# Shaping a minibinder for a DUF6455 protein

The target is a DUF6455 domain-containing protein from Shimia.

Target sequence: MPDIAKMKRHASLVDTAAARLGIDLEEQALSGALRFDEISDAVLKCMSCTNPDDCAHWLSRNEPVAESPPVYCRNKSLMRRLKEVPA

Starting binder, our first baseline: QDKLEELYKKAYKYGKELVKKNGLSEDYKEIIEEFFEELMKENNPKVGWKVFIAFVKEIIDENKN

This is the structural model for those sequences.
């Protein structure tokens, strides 16, 4: 059985990171710009991250919309693509 | 609200089709359906659909032999 608690944590990190970058993942998925297999890959890549506590701390700060994720983020290429695609 | 409802319907259909496409038994279809119902009870809809899709992928990956 998959590690559901870890999966929920990392899905939340992906969601919050996208929001910090100004990305509406739901709209991107509905428009077809974001495939469902890309979401599963994004969550699973995030679960392999060695810096989840640093990422969570970055996301807890009250800062304006960011231009890029942390340099260690395994989803930075996906996030960069989605920032440039209107939904 | 309507956007999230539509997305949940699409995610559910996608998950069931992915299990069928990969040749997993009907037991696994029931497993993902039950998990989807559990996620619907939680009050975190933006996280829930992502968890569901990732769960389906892991179930498939764990059962490739």

Every structure and binding change here is a computed prediction, not a measurement.

## Binder helix 3 and its surroundings

How does predicted affinity respond to swapping the binder's F to Y at position 35, A to G at 54 and E to H at 58? It falls. Y35 still meets target I4, but G54 gives up alanine's fit against target M7 and V43, and H58 loses target M7 and L44. Thinner nonpolar contact is a plausible cause.

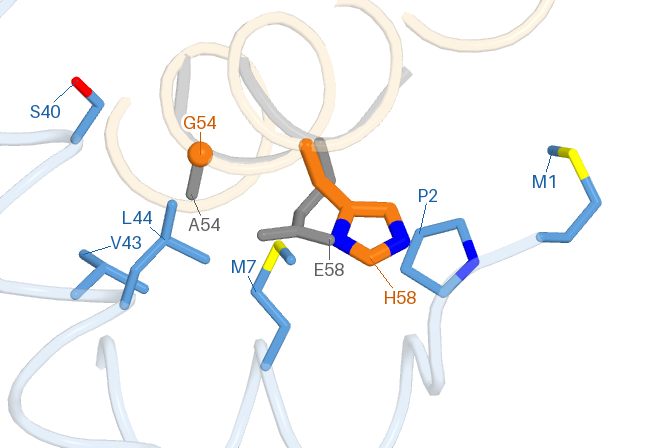
E to H at 58 and A to G at 54 near target P2, M7 and V43, with old side chains gray, new ones orange and target residues blue. These views use one predicted model apiece and draw its polar contacts as dashes; the discussion ignores those that don't recur across predictions.

Would K to M at position 3, A to Q at 54 and I to V at 59 tighten or loosen the modelled grip? Likely neither. Binder M3 forfeits salt bridges to target D24 and E27, and V59 only grazes target P2. Binder Q54 adds target S40, perhaps compensating.

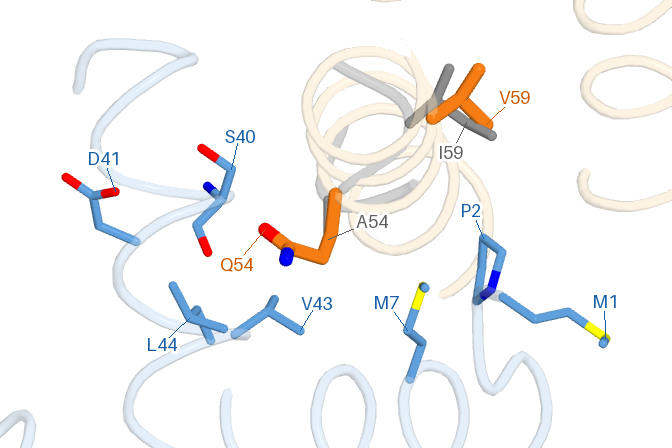
A to Q at 54 and I to V at 59 near target P2, M7 and S40.

Does the binder attach better with I to L at position 53 and I to N at 59? No, it is predicted to attach less well. L53 keeps target F36 and trades target S40 for I39. Polar N59 nearly lets go of target P2, whose nonpolar ring probably suits isoleucine better.

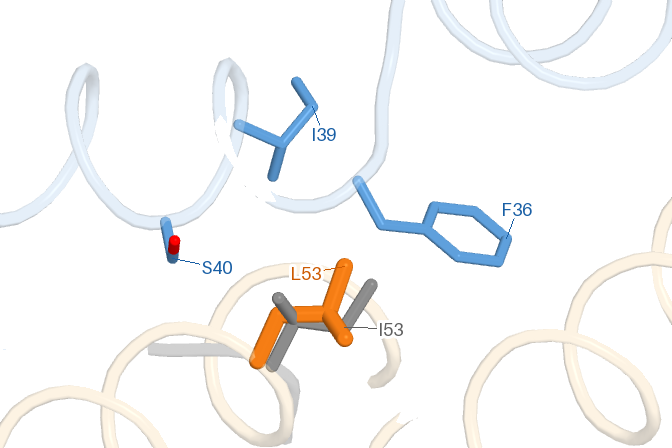
I to L at 53 beside target F36, I39 and S40.

Would you expect K to V at position 10 and E to W at 58 to destabilise the complex? No, computed stability stays about the same. Binder V10 loses target L30, while W58 exchanges target M7 for M1, so the large ring mostly relocates contact.

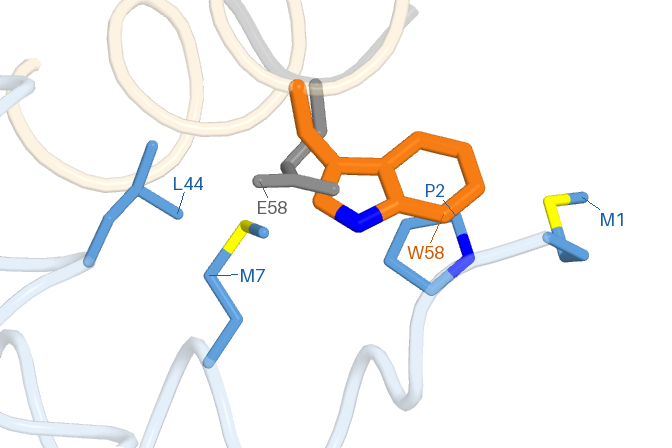
E to W at 58 among target M1, P2, M7 and L44.

Is there any binding benefit from A to F at position 11, L to Y at 39 and E to L at 62? None: they are a large predicted liability. Binder F11 now leans on target F36 and Y39 on target K8, while L62 loses only faint contacts. These changes do not explain the drop.

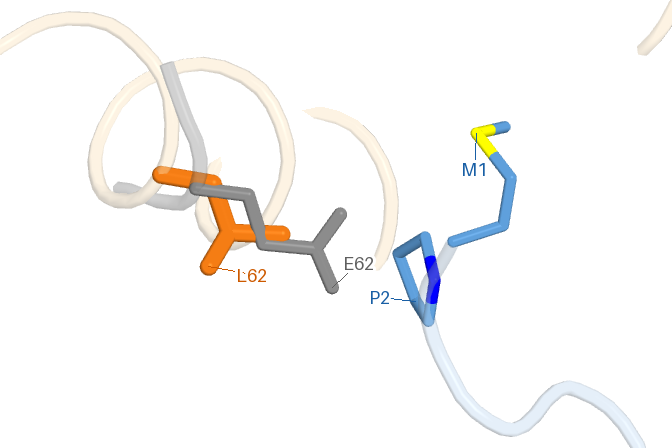
E to L at 62 with target M1 and P2.

Can a design with L to Q at position 7 and K to R at 50 out-bind the baseline? No, it is predicted to fall short. Binder R50 preserves the salt bridges to target D15 and E26 but loses target L25. Binder Q7 leaves target E26 and F36, suggesting that a polar amide replaces leucine poorly here.

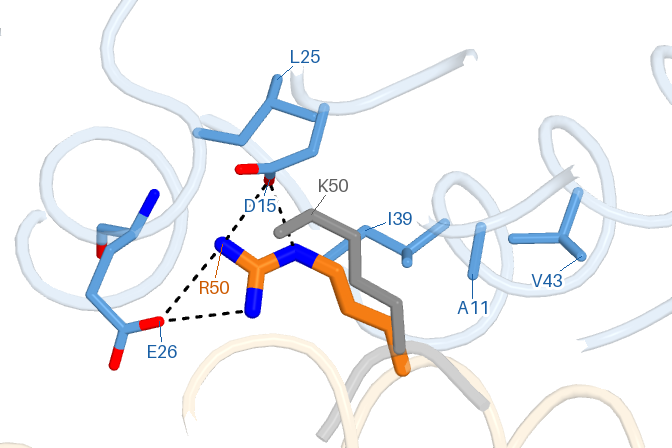
K to R at 50 near target D15, L25 and E26.

What happens to predicted affinity with A to L at position 54 and E to R at 62? It holds steady. Binder L54 adds target S40 and R62 reaches target P2, but binder K57 and E58 both leave target L44. Gains and losses may cancel.

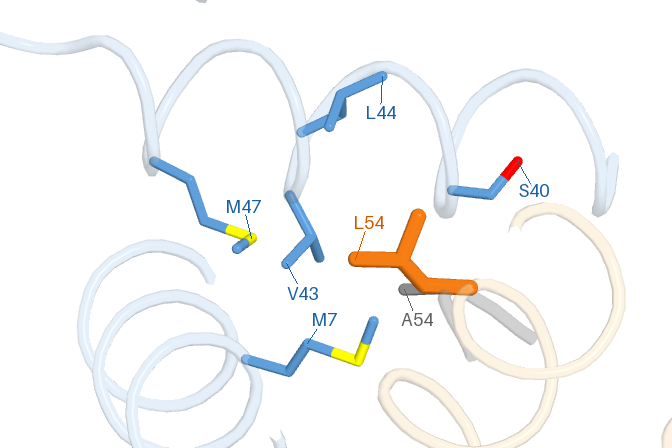
A to L at 54 facing target M7, S40 and V43.

Do A to E at position 54 and F to G at 55 tighten or loosen the grip? They are predicted to loosen it. Although E54 touches more of the target, G55 removes the ring that covers target M1, P2 and I4. Glycine may also weaken the binder's helix.

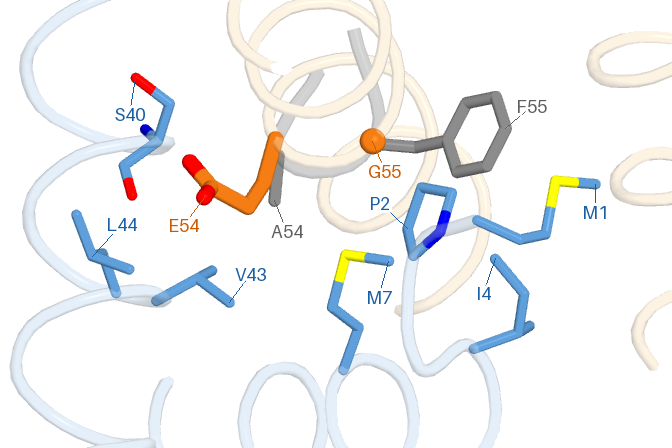
A to E at 54 and F to G at 55 near target P2, I4, M7 and V43.

Is attachment better after K to H at position 3, A to Y at 11 and K to F at 50? No, it is predicted to be far worse. Binder positions 3 and 50 lose their salt bridges, and binder W49 loses its hydrogen bond to target E26. Y11 only brushes target F36. Both designs with a ring at binder position 11 fare very poorly, hinting at limited room, though neither isolates that swap.

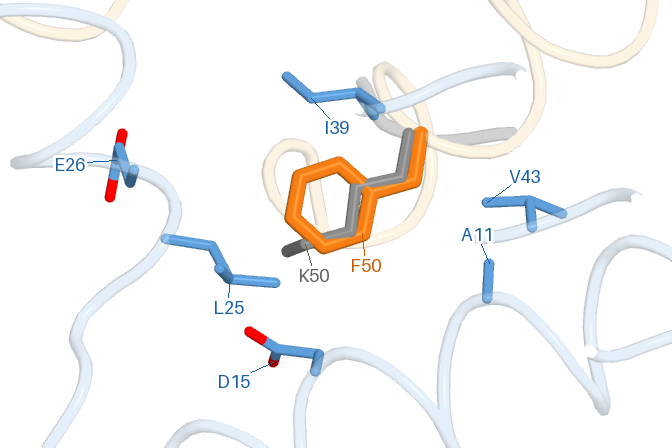
K to F at 50 among target A11, D15, L25 and I39.

## The target's N-terminus and the patch around F36

Should Y to V at position 14 and I to Y at 59 destabilise the complex? Yes, the prediction is a less stable complex. Binder Y59 gains target M1, but binder K57 leaves target S40 and L44. V14 still touches target F36, presumably with less surface than tyrosine offers.

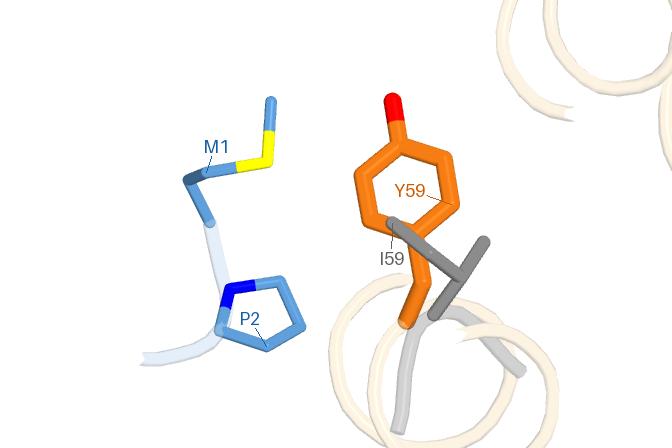
I to Y at 59 beside target M1 and P2.

Does binding benefit from Y to K at position 14, L to F at 39 and F to Y at 55? No, the set is a predicted liability. Binder F39 gains target I4 and K8, while Y55 loses target M1. K14 stays against target F36, but a flexible, charged chain may partner that ring less well than tyrosine.

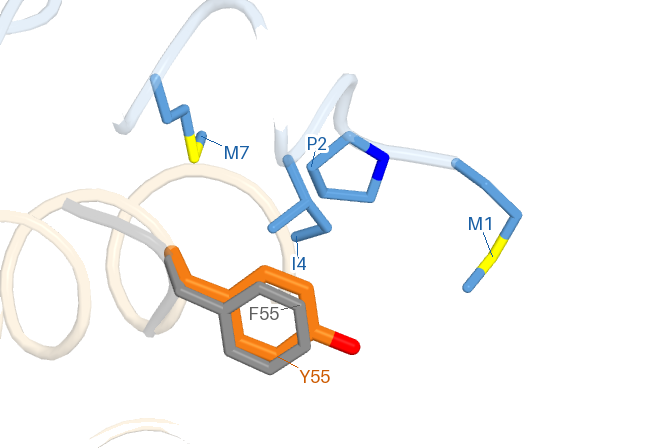
F to Y at 55 near target M1, P2 and I4.

Can K to Q at position 10 with E to F at 42 out-bind the baseline, still our starting design? No, they tie in the prediction. Binder Q10 keeps target F36 but loses L30. Binder F42 replaces a salt bridge to target K8 with packing against it, so that charge pair appears dispensable.

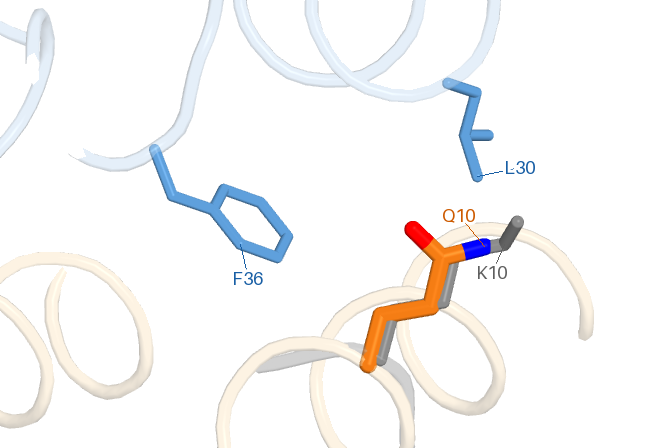
K to Q at 10 beside target L30 and F36.

Where does predicted affinity go with I to L at position 53 and N to V at 63? It rises, and both swaps enter the baseline. Binder L53 again shifts from target S40 to I39, a more natural partner for leucine, while V63 makes no lasting target contact. Since L53 also appears in a weaker design, either N59 hurts there, V63 helps here indirectly, or both.

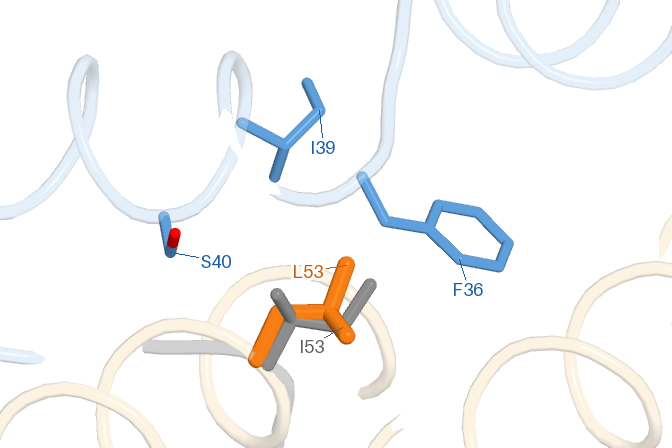
I to L at 53 facing target F36, I39 and S40.

Would K to Y at position 3 and F to L at 55 tighten or loosen this baseline's modelled grip? Probably neither. Binder Y3 loses the salt bridge to target E27. L55 keeps target P2 and I4 and exchanges M1 for M7, apparently preserving enough nonpolar cover.

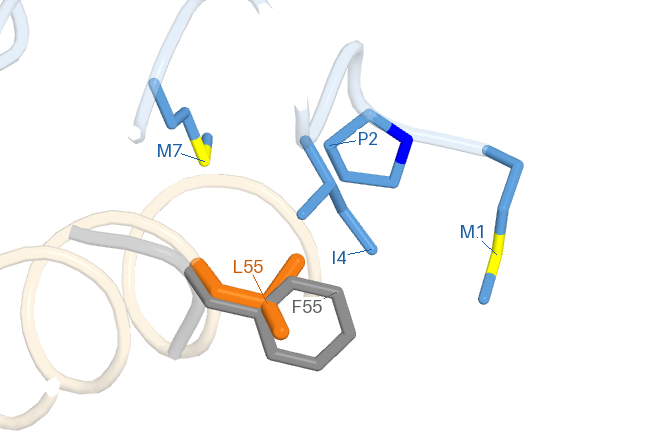
F to L at 55 among target M1, P2, I4 and M7.

## The target's acidic patch and N-terminal edge

Does the binder hold on better with K to R at position 46 and W to L at 49? No, predicted attachment is about as before. Binder L49 abandons target A29, F36 and I39 and the hydrogen bond to E26. New salt bridges from binder R46 to target D15 and D24, and a hydrogen bond from binder Y8 to target E26, may offset this.

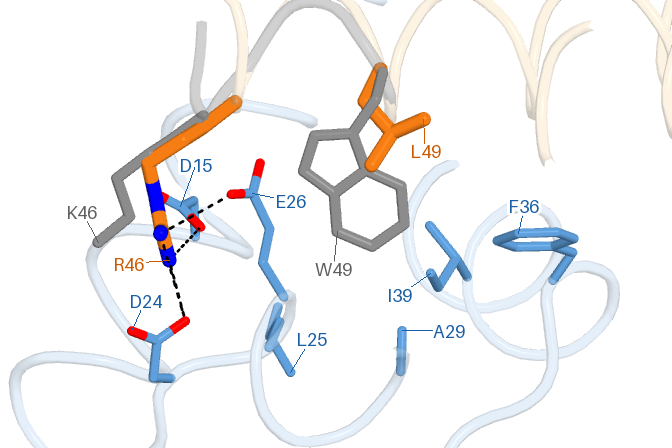
K to R at 46 and W to L at 49 near target D15, D24, E26 and F36.

Would F to M at position 55 and E to I at 62 destabilise the complex? Yes, computed stability drops. Binder M55 loses target M1, and I62 only skims target P2. Flexible methionine may cover this edge less firmly than phenylalanine or leucine, though removing the charge at 62 could also matter.

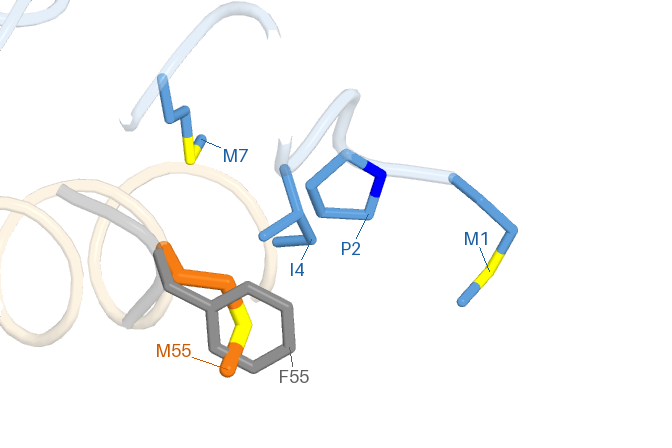
F to M at 55 beside target M1, P2 and I4.

Is anything gained from E to V at position 6, L to F at 39 and E to S at 58? The prediction shows neither benefit nor harm. Binder V6 retains target L30, and F39 adds target I4 and K8, perhaps balancing the departure of S58 from target M7.

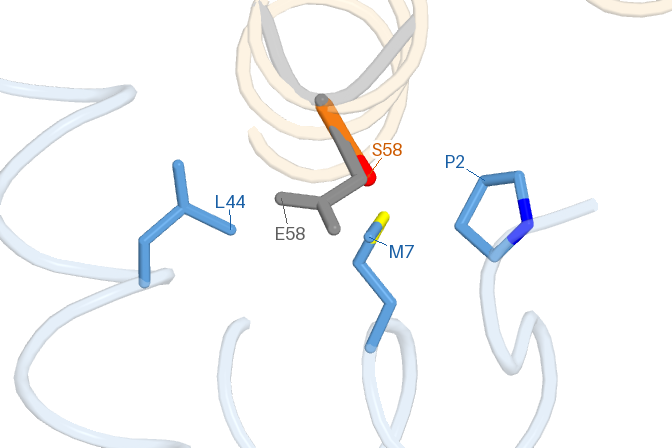
E to S at 58 near target P2, M7 and L44.

Can a design with D to S at position 2, K to L at 50 and N to Q at 65 out-bind the baseline? Yes, it is predicted to, and all three swaps are kept. Binder L50 surrenders salt bridges to target D15 and E26 and settles among target A11, I39 and V43. Leucine may fit this nonpolar patch better than lysine, arginine or phenylalanine, none of which engages V43. Binder S2 and Q65 make no steady target contact, yet their contribution cannot be excluded.

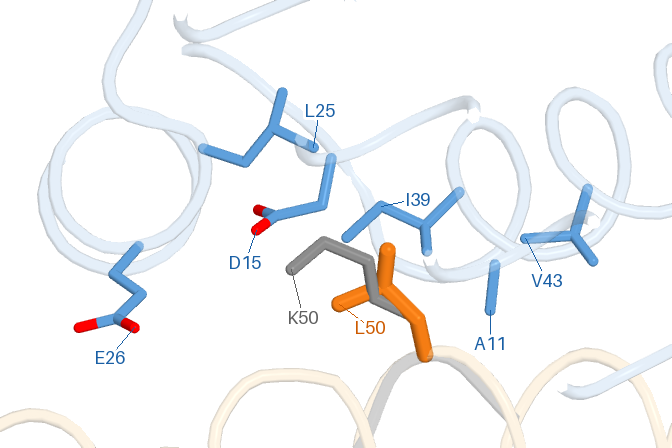
K to L at 50 among target A11, D15, I39 and V43.

## The whole interface

The best design, predicted to bind better than the start, carries D to S at position 2, K to L at 50, I to L at 53, N to V at 63 and N to Q at 65.

Its sequence: QSKLEELYKKAYKYGKELVKKNGLSEDYKEIIEEFFEELMKENNPKVGWLVFLAFVKEIIDEVKQ

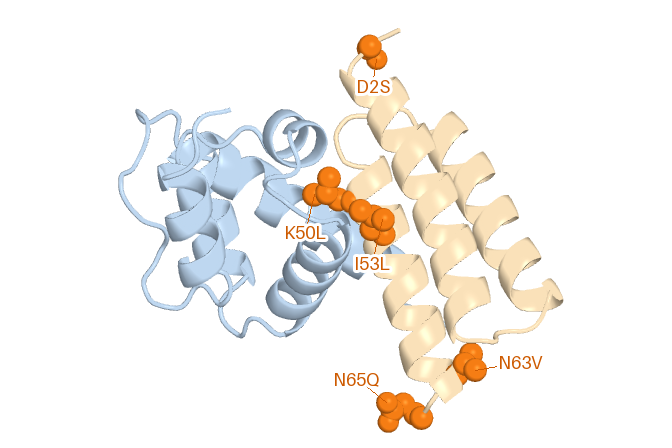
The final complex, with the target pale blue, the binder pale orange and side chains that differ from the start as orange spheres.

So what does this target want? The predictions favor a nonpolar face on binder helix 3, with W49, L50, V51, L53 and A54 covering target M7, A11, F36, I39 and V43. Binder L7 and Y14 flank target F36, and designs replacing them lose ground. At the target's N-terminus, the favored binder residues are phenylalanine or leucine at 55 and isoleucine or valine at 59.

Around that core, binder K3, E42 and K46 pair with opposite charges on the target, though each is replaced in a design that ties. Because swaps always come in groups, the cautions are inferences: the predictions discourage aromatic rings at binder position 11, glycine at 54 or 55, and polar amides at 7 or 59. They favor nonpolar side chains that fit over bulk that merely adds contact.